# Minibinder mutations against a Dunaliella tertiolecta PUB domain-containing protein

Target, a PUB domain-containing protein: MDDNLLDYKHNHPINVSNCVAMLLKIFNNVLEHPEEQKFRQVKAGGNAFRNNISSIKGGEKLMTLAGWRVQVKDMEKYYVFEGDPGSRKMDILRETANTLQKAMATVNEKAERKRQEMQAAGAMEKARKEQILRALEDDKEDRKLRSGKASGNM

Starting binder: SKSLADQFIDALMKKIEVLQKREELLKAGEGGEELEKAEKEIESLTKRLEKLFVMIEEEEEEEEEEEAD

Predicted starting complex, target first:
């Protein structure tokens, strides 16, 4: 395995989820701060980009499709976004970010519902077990008391 | 053999390409059937991407459970 080759040995689901989150951060920085040039340039060699985007087969291609251009400056590879506010490039970037945002929201909503269902089921089972144990203890004490009373009343 | 991860990335790439086509049609002032077709494809790909992403997360959960057991 060469250190300079992109290796996609593990396109695991978590790697795609992390890639989506990182693309969203990059795109939203531009969409929310279109006048700030620092957000329009992303180092491809940076750890965050390498670990979350370059590690995904197709991750860097998604960058170019979304309107980012590759530039090499001082032996450093950059992705640069040159879409002006109100431009077609900005509209495409916004729609791409909306797509990723909606996918993330859908997964988060499903995960939250599952978490609430699991917590409710666990709380109900715990309460049921406590109710059963209390009833068994009360019944055991009642039988013991009635046995003693029945013997004494006769 | 295409994994769910590959299918998601491919569908996302396709959606962005259709978005580019839609914007070209709008710029050219071309509407009608071509624009309507692009809008329907965008909607279809959006729904497919959401489903694929959910399925990817479900696959991740299954793998974590098997490794824990």
């Amino acid at each position: 395995m060469d250190d300079n080759l992109l290796d996609y040995k593990h396109n695991h689901p978590i790697n795609v989820s992390n890639c989506v989150a990182m693309l969203l951060k990059i795109f939203n920085n531009v969409l929310e701060h279109p006048e700030e040039q620092k957000f329009r340039q992303v180092k491809a060699g940076g750890n965050a980009f390498r670990n979350n985007i370059s590690s995904i087969k197709g991750g860097e291609k998604l960058m170019t499709l979304a309107g980012w251009r590759v530039q090499v400056k001082d032996m450093e590879k950059y992705y640069v976004f040159e879409g002006d506010p109100g431009s077609r490039k900005m509209d495409i970037l916004r729609e791409t970010a909306n797509t990723l945002q909606k996918a993330m929201a859908t997964v988060n909503e499903k995960a939250e519902r599952k978490r609430q269902e699991m917590q409710a089921a666990g709380a109900m089972e715990k309460a049921r077990k406590e109710q059963i144990l209390r009833a068994l203890e009360d019944d055991k004490e009642d039988r013991k008391l009635r046995s003693g009373k029945a013997s004494g009343n006769m | 053999s295409k994994s769910l991860a590959d299918q998601f990335i491919d569908a996302l790439m396709k959606k962005i390409e259709v978005l580019q086509k839609r914007e070209e049609l709008l710029k050219a002032g071309e509407g009608g059937e071509e624009l309507e077709k692009a809008e329907k494809e965008i909607e279809s790909l959006t729904k497919r991407l959401e489903k694929l992403f959910v399925m990817i997360e479900e696959e991740e959960e299954e793998e974590e459970e098997e490794e824990a057991d």

All structures and binding effects here are computed predictions, not experimental findings.

## 1. Ile9Met and Glu23Ser

How would binding shift if the binder took on Ile9Met and Glu23Ser?

Result: It would probably not shift. In the binder's first helix, Met9 keeps isoleucine's contacts with target Ile56, Gly58 and Leu62 and adds Val16. Ser23 trades packing on target Arg88 and Ile92 for a hydrogen bond to Arg88. The starting design remains the current lead.

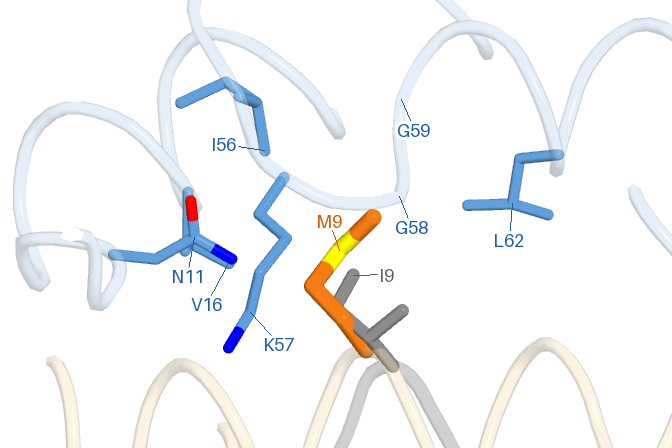
Ile9Met near target Val16, Ile56, Gly58 and Leu62, with the old side chain gray, the new one orange and target residues blue. The close-ups each come from a single predicted structure, whose polar contacts are dashed; the discussion ignores those that don't recur across predictions.

## 2. Glu57Met

Would Glu57Met be worth keeping?

Result: Yes, predicted binding improves. In the second helix, Met57 retains glutamate's contact with target Val107 and also reaches Ser17. An uncharged, flexible side chain probably suits this partly nonpolar patch. This mutant becomes the current lead.

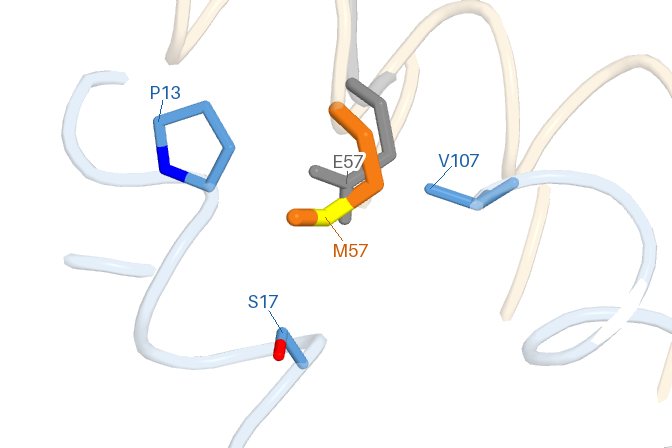
Glu57Met beside target Pro13, Ser17 and Val107.

## 3. Ile16Asn and Val54Ile

Does the mutant with Ile16Asn and Val54Ile outperform the current lead?

Result: No, it is predicted to bind far more weakly. Ile16 rests against target Leu65 and Thr96, and Val54 against target Thr106, Val107 and Lys110. The mutant cannot be placed reliably, so added polarity at 16 and added bulk at 54 are only suspects.

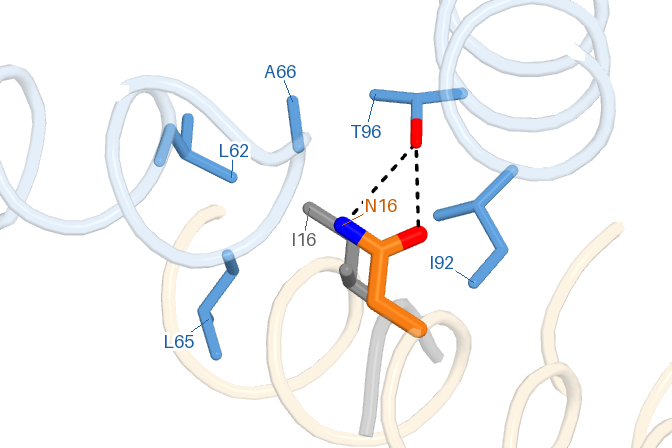
Ile16Asn near target Leu65 and Thr96.

## 4. Arg22Glu and Glu61Asp

Which binds more tightly, the current lead or the mutant with Arg22Glu and Glu61Asp?

Result: The current lead, by a wide predicted margin. Arg22 forms a salt bridge with target Glu95, while binder Glu61 grazes target Lys114. Neither replacement holds a steady contact. Repulsion from Glu95 is plausible, but neither mutation is tested alone.

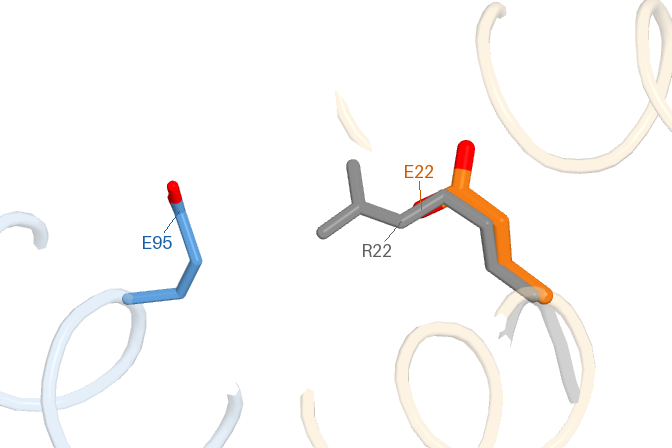
Arg22Glu near target Glu95.

## 5. Glu59Asp

Is the Glu59Asp mutant a worse binder than the current lead?

Result: No, it is predicted to be equivalent. Both acids only brush target Pro13, so length probably matters little here. Glu59 stays.

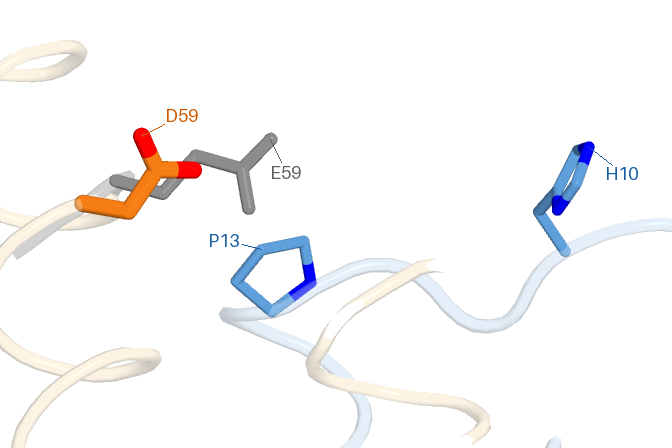
Glu59Asp near target His10 and Pro13.

## 6. Ile9Met

How would binding shift with Ile9Met alone?

Result: It would likely weaken. Methionine still touches target Ile56 and Gly58 but loses isoleucine's contact with Leu62. Unlike in mutant 1, it also misses Val16, which suggests poorer nonpolar packing.

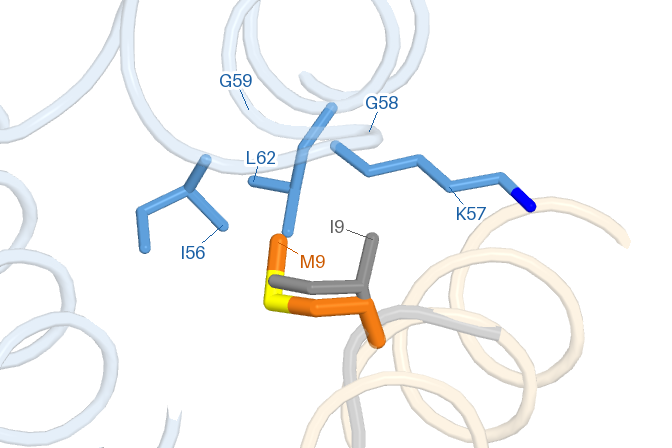
Ile9Met near target Ile56, Gly58 and Leu62.

## 7. Leu49Asn

Would Leu49Asn be worth adopting?

Result: No, predicted binding declines sharply. Both side chains touch target Thr99, so contacts do not explain the drop. Leucine's nonpolar bulk may support the interface edge or the packing between the binder's own helices.

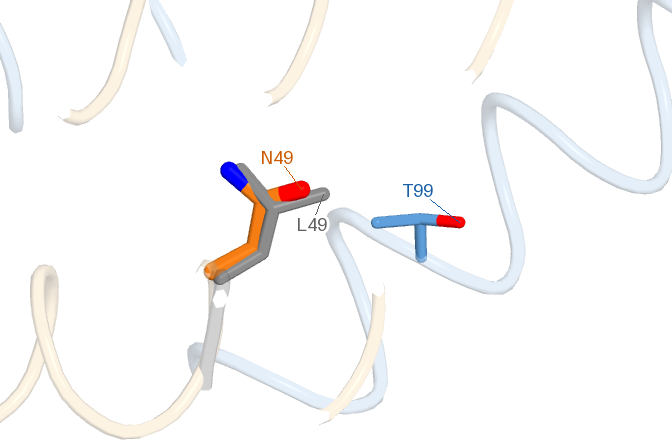
Leu49Asn beside target Thr99.

## 8. Gln20Ser

Does the Gln20Ser mutant outperform the current lead?

Result: No, it is predicted to underperform. Gln20 hydrogen-bonds to the backbone of target Leu65, whereas serine, apparently too short, only skims target Ile92. Binder Arg22 also loses its salt bridge to target Glu95.

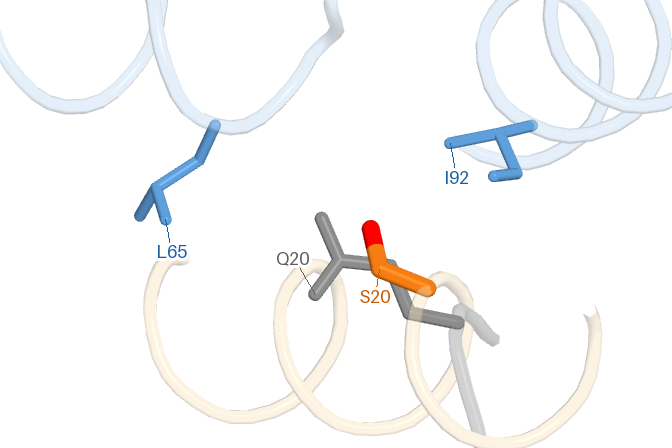
Gln20Ser near target Leu65 and Ile92.

## 9. Leu12Ile

Which binds more tightly, the Leu12Ile mutant or the current lead?

Result: The current lead is expected to bind far more tightly. Both isomers contact target Leu62 and Leu100, but in the mutant, binder Ile9 loses Leu62. Branching closer to the backbone may fit this nonpolar site poorly.

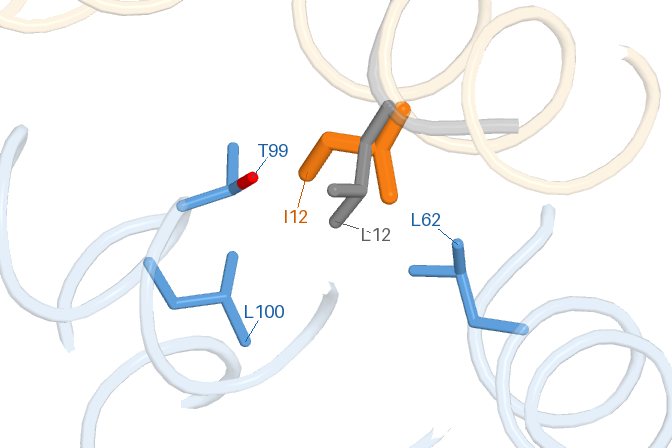
Leu12Ile near target Leu62, Thr99 and Leu100.

## 10. Glu23Asp and Glu58Pro

Is the mutant with Glu23Asp and Glu58Pro a worse binder than the current lead?

Result: No, the predictions are equivalent. Asp23 loses glutamate's contact with target Ile92 but gains a salt bridge to Arg88. Pro58 gives up a salt bridge to target Lys110. These changes may cancel, and neither is kept.

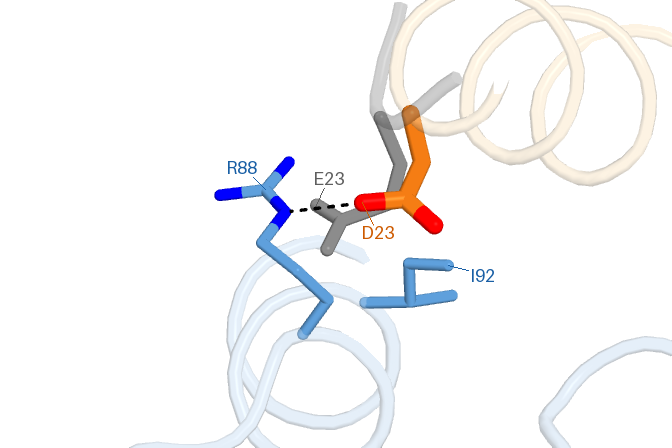
Glu23Asp near target Arg88 and Ile92.

## 11. Glu17Trp and Leu49Gln

How would binding shift with Glu17Trp and Leu49Gln?

Result: It would likely weaken greatly. Glu17 lightly touches target Leu65 and Leu49 meets target Thr99, but the mutant's placement is uncertain. Another polar residue at 49 echoes mutant 7, although the bulky tryptophan could also contribute.

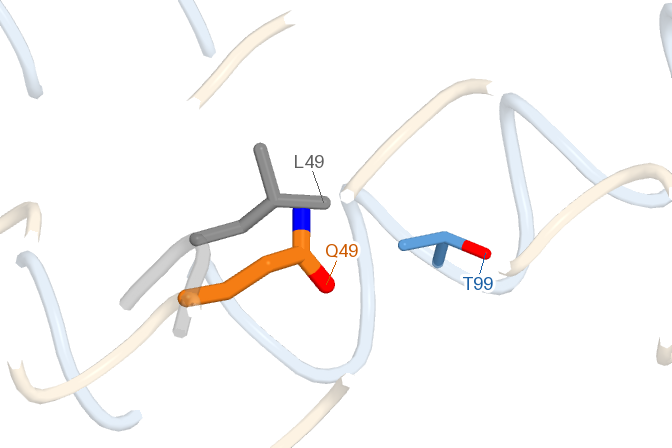
Leu49Gln near target Thr99.

## 12. Glu50Lys and Ile56Leu

Would Glu50Lys and Ile56Leu be worth keeping?

Result: Yes, predicted binding improves. In the second helix, Lys50 lies against target Lys102 and Leu56 against target Pro13, as their predecessors do. Binder Ile9 shifts from target Gly58 and Leu62 to Val16. The contacts do not explain the gain, especially with two lysines now adjacent, and neither mutation can be credited alone. Both join Met57 in the current lead.

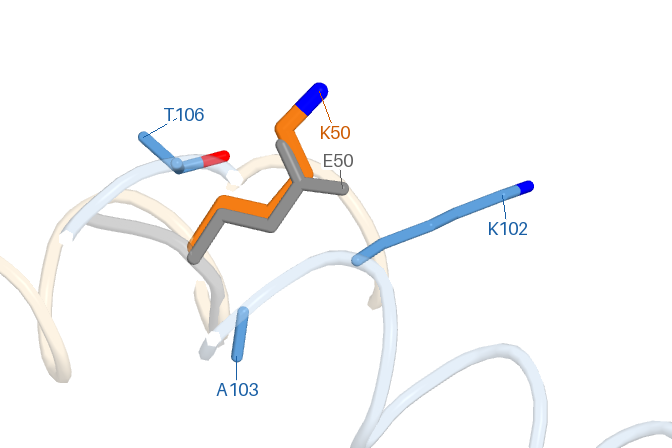
Glu50Lys near target Lys102, Ala103 and Thr106.

## 13. Ala5Glu and Phe8Leu

Does the mutant with Ala5Glu and Phe8Leu outperform the current lead?

Result: No, its predicted binding is far weaker. Early in the first helix, Ala5 sits against target Asn11, and Phe8 covers target Val16 and Val20. No dependable arrangement emerges for the mutant. Crowding at 5 or losing the aromatic ring at 8 could be responsible.

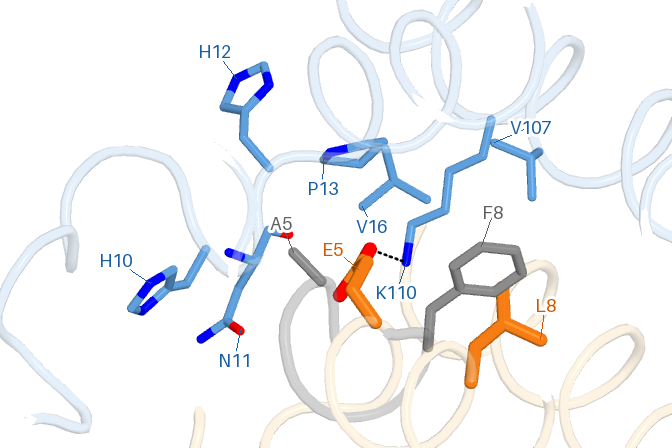
Ala5Glu and Phe8Leu near target Asn11, Pro13 and Val16.

## 14. Met13Ile

Which binds more tightly, the Met13Ile mutant or the current lead?

Result: The current lead, according to the prediction. Both residues contact target Lys61, Leu62 and Leu65, so no lost partner accounts for the decline. Unbranched methionine may follow this surface better.

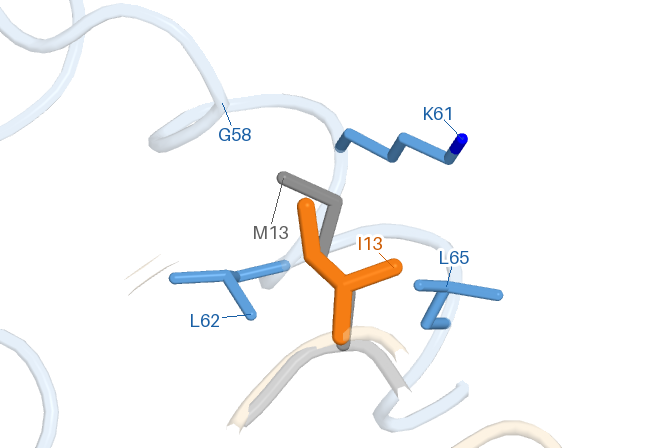
Met13Ile beside target Lys61, Leu62 and Leu65.

## 15. Ile9Met

Is Ile9Met, now added to a binder carrying Lys50 and Leu56, worse than the current lead?

Result: Yes, it is predicted to be far worse. Methionine exchanges isoleucine's contact with target Val16 for Gly58 and Leu62, and binder Leu49 leaves target Thr99. Touching Leu62 is apparently not enough. Methionine breaks even only in mutant 1, where it also reaches Val16 and accompanies Glu23Ser.

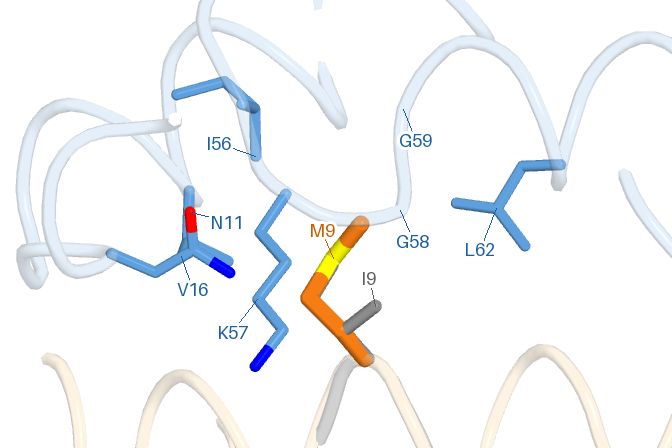
Ile9Met near target Val16, Gly58 and Leu62.

## 16. Glu23Ile

How would binding shift with Glu23Ile?

Result: It would likely weaken. Isoleucine preserves packing on target Arg88 and Ile92 and removes a like charge near Asp91, but forfeits the salt bridge Glu23 now makes with Arg88. Serine and aspartate, tolerated in double mutants, both bond with Arg88, suggesting that it favors a polar partner.

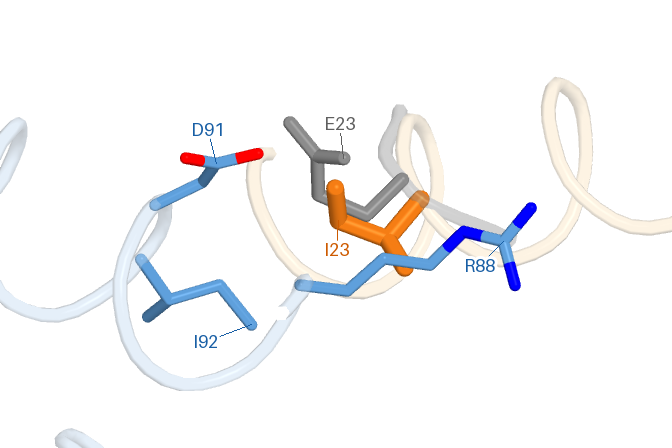
Glu23Ile near target Arg88, Asp91 and Ile92.

## 17. Glu65Trp

Would Glu65Trp be worth adopting?

Result: Not especially; predicted binding barely changes. Near the binder's end, glutamate grazes target Lys114 and tryptophan finds no lasting partner. This position probably lies outside the main interface.

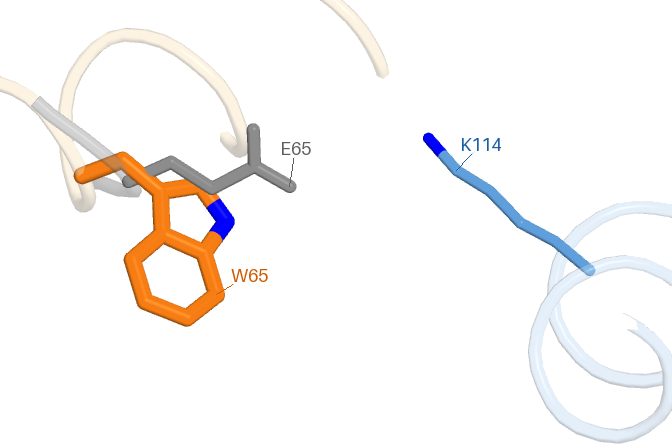
Glu65Trp near target Lys114.

## 18. Lys15Thr and Lys27Glu

Does the mutant with Lys15Thr and Lys27Glu outperform the current lead?

Result: No, they are predicted to perform alike. The shorter Thr15 loses lysine's hydrogen bond and most of its contact with target Thr99. Glu27 keeps lysine's packing on target Arg88 and adds a salt bridge, possibly compensating. Neither is kept.

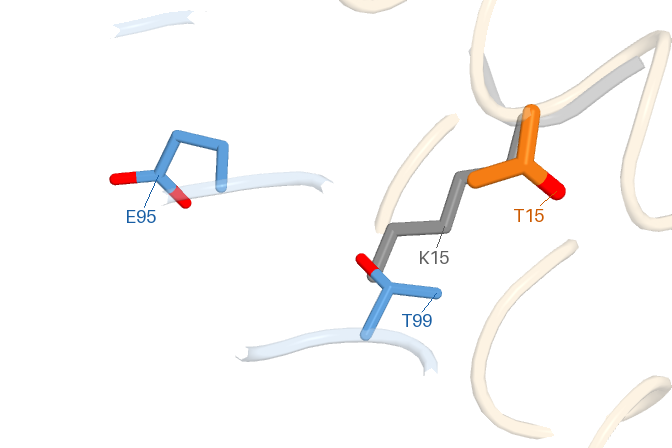
Lys15Thr near target Glu95 and Thr99.

## The best design

Mutant 12, carrying Glu50Lys, Ile56Leu and Glu57Met, is the best overall. Its interface is confidently modelled, and it is predicted to bind far better than the starting design.

Final binder: SKSLADQFIDALMKKIEVLQKREELLKAGEGGEELEKAEKEIESLTKRLKKLFVMLMEEEEEEEEEEAD

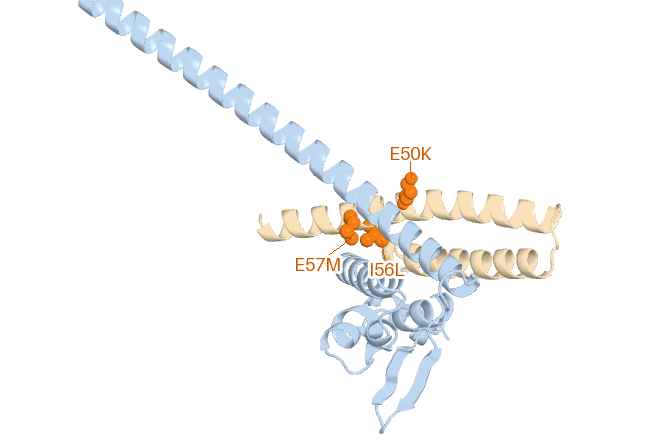
The final complex, with the target pale blue, the binder pale orange and the mutated side chains as orange spheres.

## What this target wants

The predictions favor a nonpolar core. Binder Phe8, Ile9, Leu12, Met13 and Ile16 cover target Val16, Val20, Leu62, Leu65 and Leu100. From the second helix, Phe53 (never mutated), Val54 and Met57 gather around target Val107, with Leu49 at the edge. Lys50 and Leu56 are favored as a pair.

Around the rim, the predictions favor glutamine's reach at binder position 20, toward the backbone of target Leu65, and a polar or acidic residue at 23, facing target Arg88. Binder positions 59 and 65 tolerate the changes tried.

The predictions argue against polar residues at 49 and against seemingly conservative swaps in the core: Ile9Met, Leu12Ile and Met13Ile. Ala5Glu, Phe8Leu, Ile16Asn, Glu17Trp, Arg22Glu, Val54Ile and Glu61Asp also warrant caution, though each fares badly only as part of a double mutant.